User: The target is a bacterial polymerase nucleotidyl transferase domain-containing protein.

Target sequence: MTDRLTIDREALAAFCRSNGIRKLSLFGSALRDDFGPESDVDVLVEFEEGVRPSLLTLAGLEARLRPFFGGRRVDLGRPEDLHPALADRIMRSAERQYERA

Starting nanobody, numbered sequentially: QVQLVESGGGLVQAGGSLRLSCTASGRSVSDFNMAWFRQAPGKERDRVSAIFSDGGVTWYHDSVKGRFTISRDNAKNTVYLQMNSLKPEDTAVYYCAATRSYFMYRERRYRYWGQGTQVTVSS

Predicted structure:
Amino acid sequence: MTDRLTIDREALAAFCRSNGIRKLSLFGSALRDDFGPESDVDVLVEFEEGVRPSLLTLAGLEARLRPFFGGRRVDLGRPEDLHPALADRIMRSAERQYERA
Amino acid sequence: QVQLVESGGGLVQAGGSLRLSCTASGRSVSDFNMAWFRQAPGKERDRVSAIFSDGGVTWYHDSVKGRFTISRDNAKNTVYLQMNSLKPEDTAVYYCAATRSYFMYRERRYRYWGQGTQVTVSS
Repeated sequence: MTDRLTIDREALAAFCRSNGIRKLSLFGSALRDDFGPESDVDVLVEFEEGVRPSLLTLAGLEARLRPFFGGRRVDLGRPEDLHPALADRIMRSAERQYERA
Repeated sequence: QVQLVESGGGLVQAGGSLRLSCTASGRSVSDFNMAWFRQAPGKERDRVSAIFSDGGVTWYHDSVKGRFTISRDNAKNTVYLQMNSLKPEDTAVYYCAATRSYFMYRERRYRYWGQGTQVTVSS
């Protein structure tokens, strides 16, 4: 039985372009073999230069991303929001789902 | 769903030691990034230490580094904070918190909190 995500890449790309997202990556449990139906999806976003979303905007994006991940809860943040003790490890292991050409 | 209960607080003289415990029920502590916070009267809540589910990596605020040690015992479903060389400025209510988030700037992402345990360090 697979717990892997199936992602509509074209819809995700359109979403990212519309919201000023330059790069979107998955990390955490979504990349591990123990990813299950109850797992949250950890999402790392990098915004286009000059885009500085508010906390309210980030919460809105987090909610609007759920349909792309089977309705699962999404924990969304930027690289600068990562805990410093883990940032380098997470950035090296994150798997890109979208990046602006 | 996870419930967290802290214990081990109390009154101790400066230079002394205490060990705080945070026992979880409902889910394993290893499923979460666990942290200790503290709040002194009239002050904002400060992050003290954390232990992450990913590899058991630990973090310490500079004010406690070298004096406090966080650890996890999965068999007892408990996270500990060993506090050595205590100072009066360590006086606070200490809270255990749990989250699945890896983003440090969002205290409200800590979904589960204990009720707190008082630590008082006398001069």

All structures and binding effects here are computed and would need confirming by experiment.

Does the nanobody bind better with tyrosine 102 to phenylalanine?

Advisor: No, predicted binding is about the same. This CDR3 ring still rests against the target's Phe27, Leu86 and Ile90, and its backbone still hydrogen-bonds to His83. Contact with target Asp42 disappears with the hydroxyl, apparently at little cost. The starting design remains the incumbent.

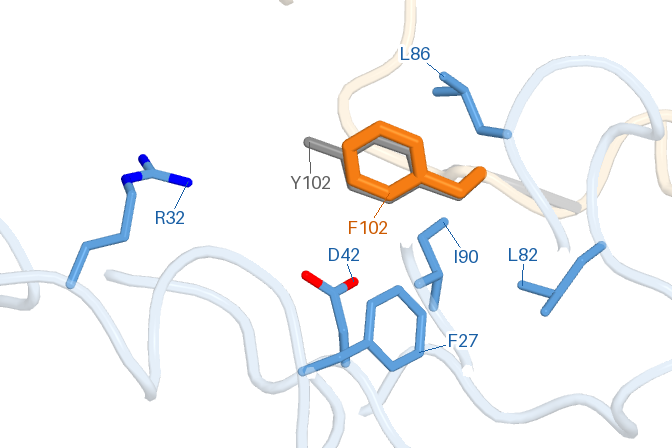
Tyrosine 102 to phenylalanine, with the old side chain gray, the new one orange, and target residues, including Phe27 and Asp42, blue. Throughout, dashed lines are the polar contacts of just the one model drawn; the description keeps to bonds found in a majority of the models.

User: Would tyrosine 102 to threonine plus phenylalanine 103 to isoleucine mature affinity?

Advisor: No, predicted affinity erodes sharply. Binder Phe103 normally nestles among the target's Phe27, Leu44, Asp75, Leu76, Gly77, Asp81 and Leu82. With both rings gone, the nanobody cannot be placed reliably, and neither mutation can be singled out.

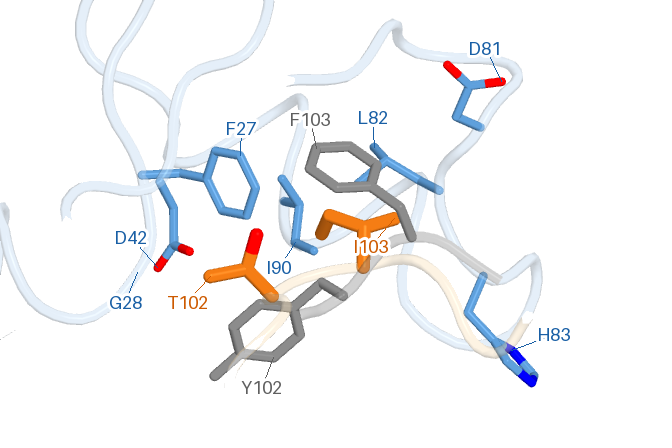
Tyrosine 102 to threonine and phenylalanine 103 to isoleucine, overlaid on the incumbent's pose near target Phe27 and Leu82.

User: Is the phenylalanine 103 to leucine variant stronger or weaker than the incumbent?

Advisor: Weaker, in the prediction. Leucine is still hydrophobic but no longer reaches target Leu44 and Leu82, suggesting it underfills the pocket. A new salt bridge from binder Arg100 to target Asp34 does not rescue it.

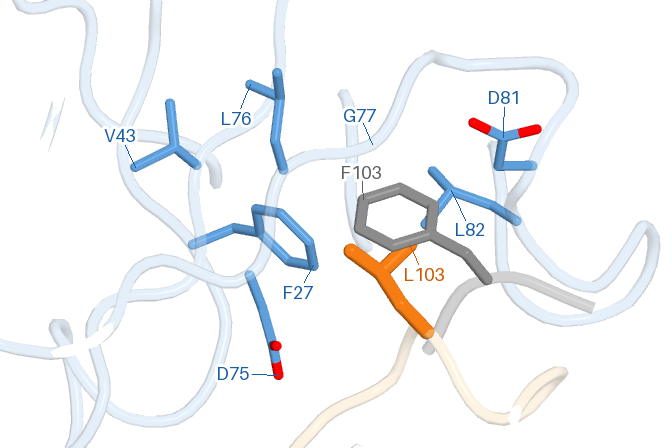
Phenylalanine 103 to leucine, near target Phe27 and Leu82.

User: Should serine 28 to threonine be avoided?

Advisor: Not necessarily; it is predicted to be neutral. Neither residue makes lasting contact with the target from this CDR1 position, and the incumbent keeps serine.

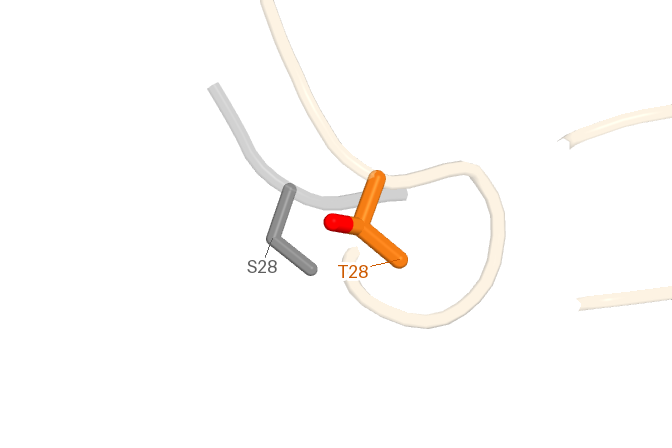
Serine 28 to threonine, with no target residue close enough to draw.

User: What does valine 57 to threonine do to the strength of the complex?

Advisor: It strengthens the modelled complex and is carried forward. In CDR2, valine leans on target Leu86, whereas threonine only grazes Arg89. A hydroxyl may suit that charged neighbor, but the gain could also come from new contacts elsewhere: binder Phe52, Met104 and Arg108 now meet target Ala85, Leu86 and Leu55, respectively.

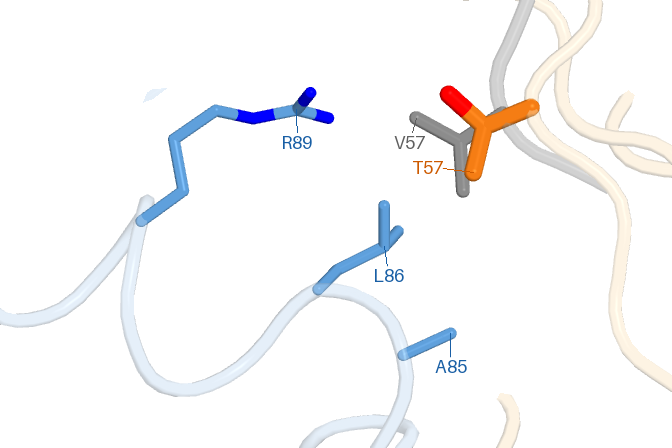
Valine 57 to threonine, near target Leu86 and Arg89.

User: Does binding improve with methionine 104 to threonine plus tyrosine 105 to histidine?

Advisor: Yes, predicted binding improves, and both CDR3 mutations join the incumbent. Threonine trades methionine's packing against target His83 and Leu86 for a backbone hydrogen bond with Asp81. Histidine keeps tyrosine's contact with target Pro84 and bonds to the backbones of Glu80 and Asp81. Closer pairing with the target backbone may explain the gain, though each mutation's share is unknown.

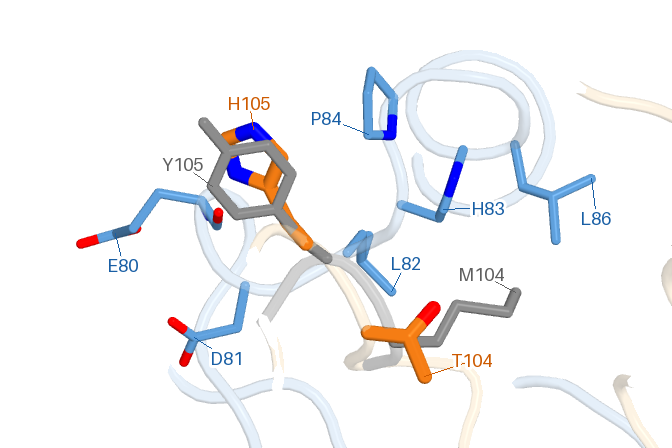
Methionine 104 to threonine and tyrosine 105 to histidine, near target Glu80, Asp81 and Pro84.

User: Would phenylalanine 52 to tryptophan plus tyrosine 102 to histidine count as affinity-maturing?

Advisor: No, computed affinity falls steeply, and no dependable binding arrangement emerges. In the incumbent, Phe52 in CDR2 covers target His83 and Leu86, while Tyr102 covers target Phe27, Leu86 and Ile90. Extra bulk at 52, a smaller and more polar ring at 102, or both could be responsible.

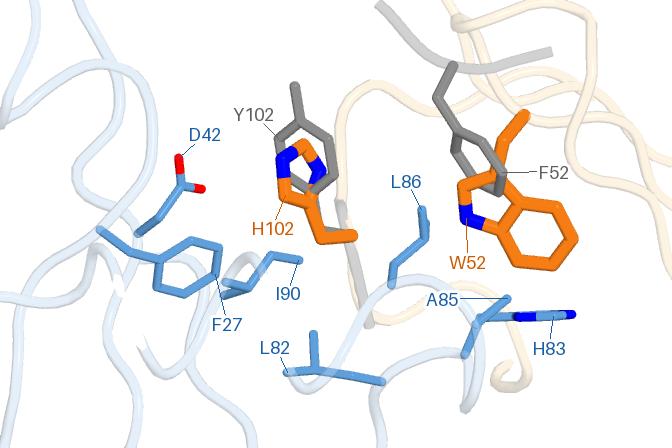
Phenylalanine 52 to tryptophan and tyrosine 102 to histidine, near target Phe27, His83 and Leu86.

User: Is a variant with phenylalanine 52 to tyrosine and histidine 105 to tyrosine stronger or weaker?

Advisor: Much weaker, by prediction. Binder Tyr52 keeps its packing and adds a hydrogen bond to target His83. Binder Tyr105, however, merely rests on target Asp81, losing histidine's hydrogen bonds and its Pro84 contact. Those losses are a plausible cause, but this round does not separate the mutations.

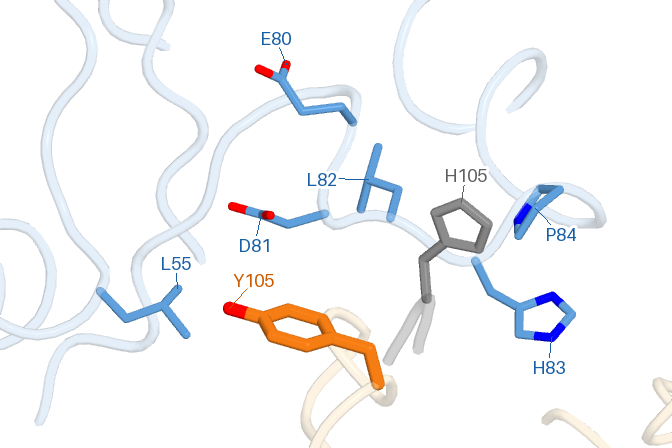
Histidine 105 to tyrosine, near target Glu80, Asp81 and Pro84.

User: Should phenylalanine 103 to isoleucine, on its own, be avoided?

Advisor: Yes, expected binding drops greatly. No trustworthy placement is found, so the new contacts are unknown. A short, branched side chain probably cannot replace the flat ring against target Phe27, Leu44 and Leu82.

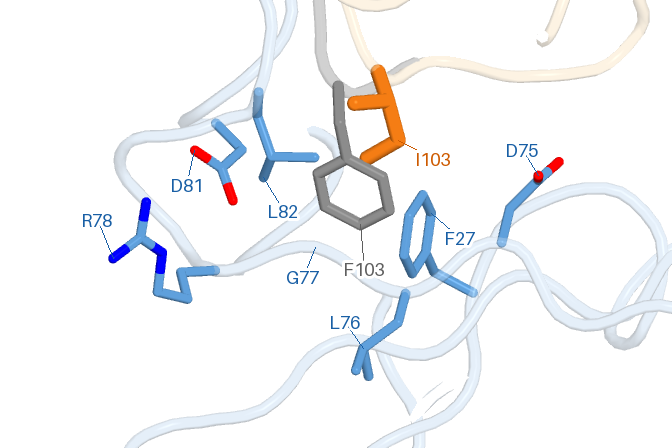
Phenylalanine 103 to isoleucine, near target Phe27, Gly77 and Leu82.

User: What does tyrosine 102 to tryptophan do to the complex?

Advisor: It is predicted to strengthen it, making this the incumbent. Tryptophan stays against target Phe27 and Leu86, leaves Ile90, and exchanges the backbone hydrogen bond with His83 for one to Asp75. The broader ring may cover this hydrophobic patch better. Elsewhere, binder Arg108 regains contact with target Leu55, while binder Thr57 loses a hydrogen bond to target Arg89.

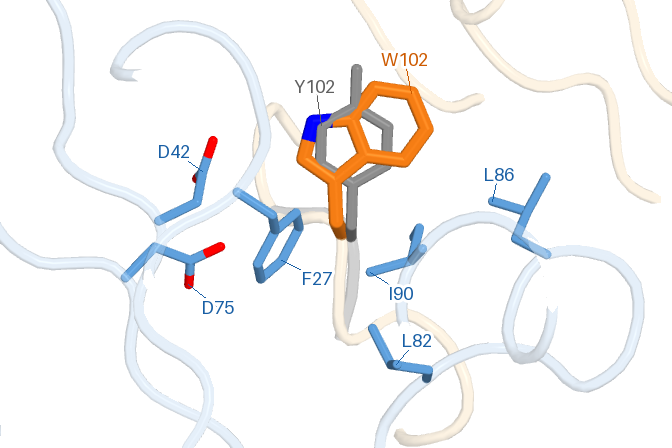
Tyrosine 102 to tryptophan, near target Phe27, Asp75 and Leu86.

User: Does the nanobody bind better with arginine 100 to asparagine plus tryptophan 102 to tyrosine?

Advisor: No, it is predicted to bind far worse. At CDR3 position 100, a salt bridge to target Asp40 becomes a hydrogen bond. Tyrosine touches target Asp42 and Ile90 but lacks the Asp75 bond, and binder Arg106 loses its salt bridge to target Asp81. Undoing the previous gain probably explains part of the drop, and lost charge pairing may add to it.

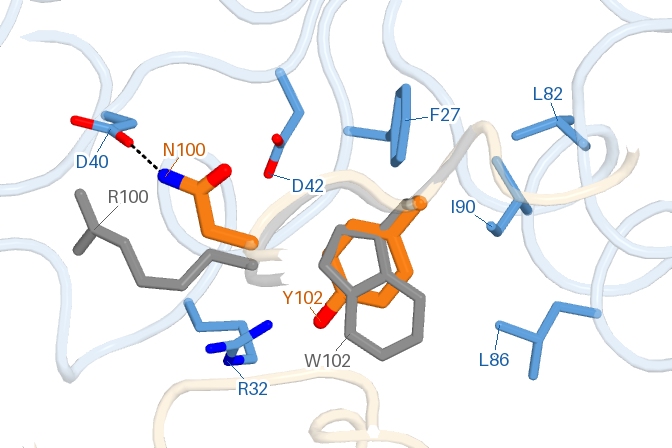
Arginine 100 to asparagine and tryptophan 102 to tyrosine, near target Phe27, Asp40 and Asp42.

User: Would serine 101 to alanine mature affinity?

Advisor: No, it severely erodes predicted affinity and leaves the binding geometry uncertain. This CDR3 serine hydrogen-bonds to target Asp75. Alanine lacks only the hydroxyl, which suggests that bond matters.

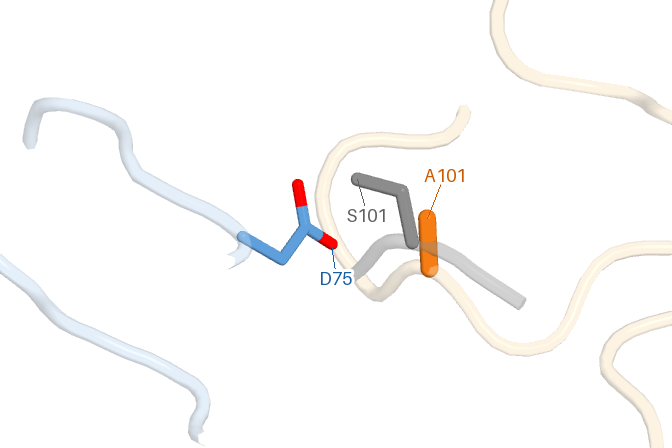
Serine 101 to alanine, beside target Asp75.

User: Is the serine 101 to asparagine variant stronger or weaker than the incumbent?

Advisor: Weaker, as modelled. Asparagine touches target Asp75 without hydrogen-bonding, and binder Trp102 and Arg109 lose their bonds to that same aspartate. Polarity alone seems insufficient; serine's short reach probably lets all three engage it.

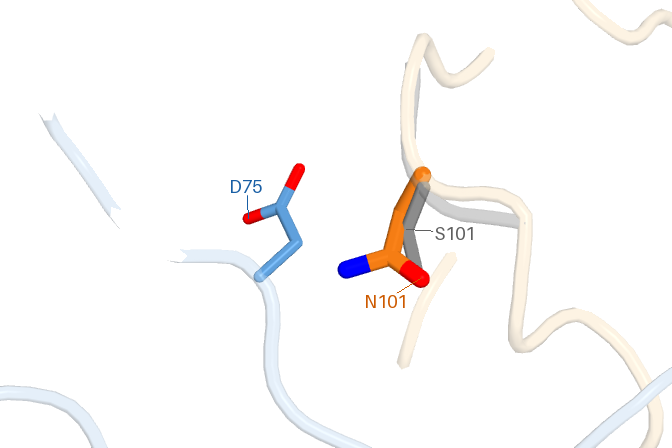
Serine 101 to asparagine, beside target Asp75.

User: Should arginine 108 to asparagine be avoided?

Advisor: Not necessarily; the computed effect is neutral. This CDR3 arginine lies against target Leu55, which the shorter asparagine hardly reaches, so that contact appears dispensable. The incumbent keeps arginine.

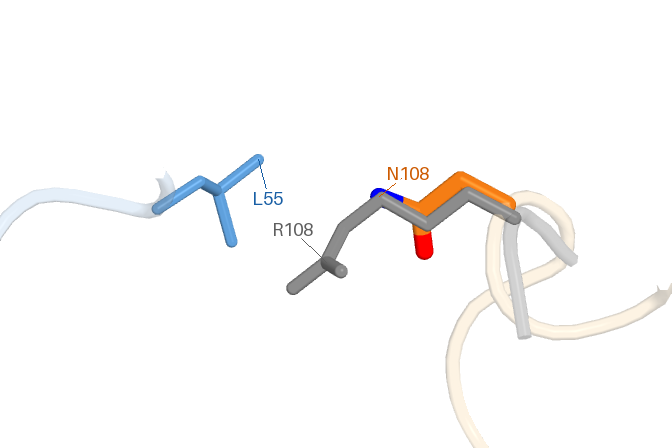
Arginine 108 to asparagine, beside target Leu55.

User: What do phenylalanine 103 to alanine and arginine 109 to threonine do to the complex?

Advisor: They greatly weaken it in the prediction, leaving no convincing pose. Alanine removes the pocket-filling ring, while threonine replaces a CDR3 arginine that forms a salt bridge with target Asp75 and bonds to the Leu76 backbone. Either loss could matter.

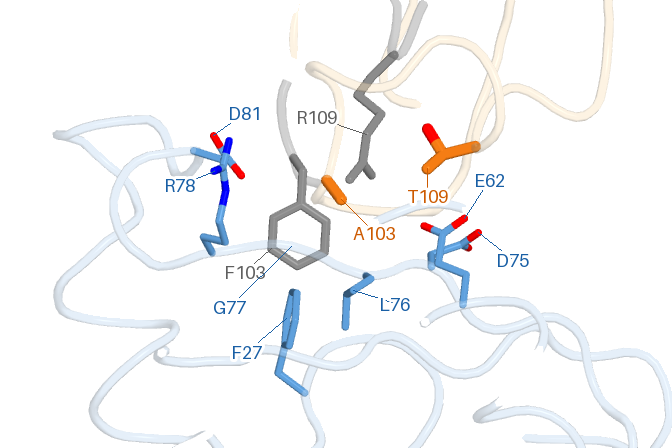
Phenylalanine 103 to alanine and arginine 109 to threonine, near target Phe27, Asp75 and Leu76.

User: With binder Trp102 now present, does phenylalanine 103 to isoleucine improve binding?

Advisor: No, predicted binding is again far worse, with no reliable placement. The larger neighbor apparently cannot make up for the ring missing from the pocket lined by target Leu44 and Leu82.

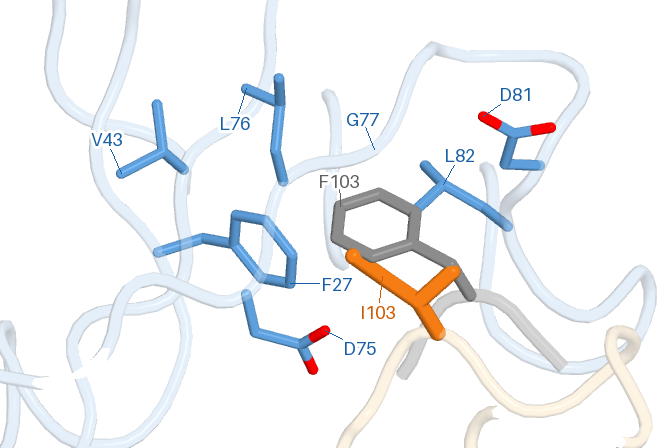
Phenylalanine 103 to isoleucine, near target Phe27, Val43 and Leu82.

User: Would phenylalanine 103 to tryptophan be affinity-maturing?

Advisor: No, expected affinity erodes badly. Tryptophan keeps all of phenylalanine's partners and adds target Arg78, but binder His105 loses its backbone bond with target Asp81 and its contact with Pro84. The bigger ring may fit only by displacing the neighboring loop.

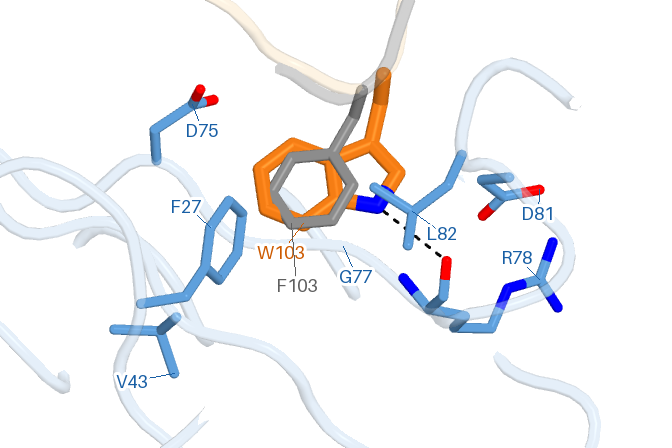
Phenylalanine 103 to tryptophan, near target Phe27, Arg78 and Asp81.

User: Is phenylalanine 103 to isoleucine with arginine 109 to tyrosine stronger or weaker?

Advisor: Far weaker by prediction, and its position on the target is unresolved. Tyrosine cannot reproduce arginine's salt bridge to target Asp75, but isoleucine alone is already very damaging, so the cost at 109 is unknown.

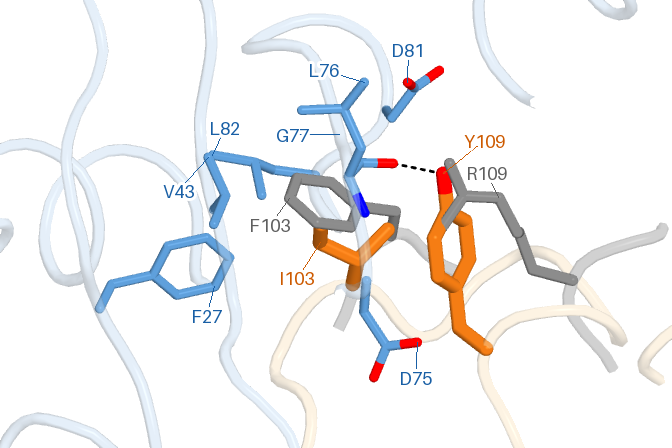
Phenylalanine 103 to isoleucine and arginine 109 to tyrosine, near target Phe27, Asp75 and Leu76.

User: Should phenylalanine 103 to glutamine be avoided?

Advisor: Yes, computed binding plunges, and no credible complex emerges. A flexible, polar amide is probably a poor substitute for a ring lying against target Phe27, Leu44 and Leu82.

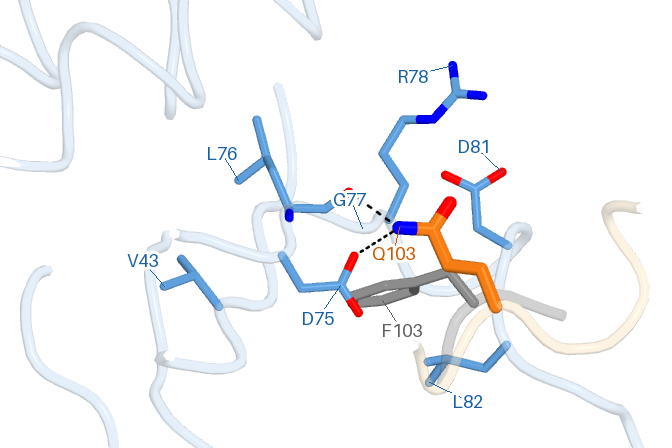
Phenylalanine 103 to glutamine, near target Leu76, Gly77 and Leu82.

User: Which design is best overall?

Advisor: The incumbent from round ten, which is predicted to bind far better than the start, with a confidently modelled interface. It carries valine 57 to threonine, tyrosine 102 to tryptophan, methionine 104 to threonine and tyrosine 105 to histidine.

Final sequence: QVQLVESGGGLVQAGGSLRLSCTASGRSVSDFNMAWFRQAPGKERDRVSAIFSDGGTTWYHDSVKGRFTISRDNAKNTVYLQMNSLKPEDTAVYYCAATRSWFTHRERRYRYWGQGTQVTVSS

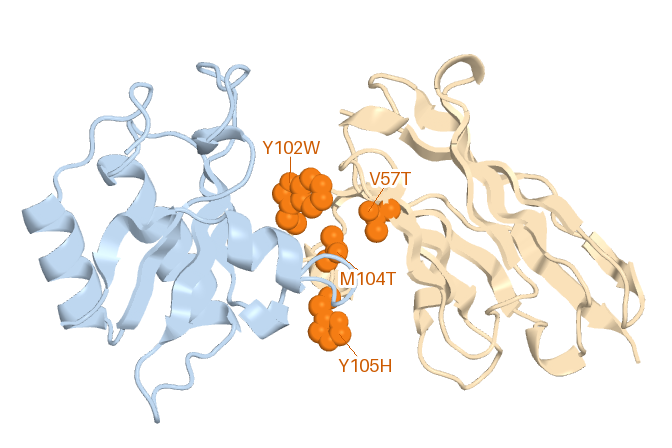
The whole final complex, with the target pale blue, the binder pale orange and side chains that differ from the start as orange spheres.

User: What does this target want from a binder?

Advisor: The predictions favor a CDR3 with an aromatic center. Binder Phe103 fills the pocket around target Phe27, Leu44 and Leu82, and every replacement tried, whether smaller, larger or polar, fares worse. Binder position 102 accepts tyrosine or phenylalanine but does best with tryptophan against target Phe27 and Leu86.

Around that center, they favor partners for the target's acidic residues: a small hydroxyl at binder 101 for Asp75, and the binder's Thr104 and His105 together along the Asp81 backbone. Binder Arg100, Arg106 and Arg109 pair with target Asp40, Asp81 and Asp75, respectively, though none is tested alone. In CDR2, threonine is preferred to valine at 57, Phe52 and Trp59 cover target His83, and binder Asp54 pairs with target Arg89.

The predictions argue against replacing binder Phe103 or Ser101 and, less certainly because the mutations come in pairs, against enlarging Phe52, reverting His105 or removing the charge at 100 or 109.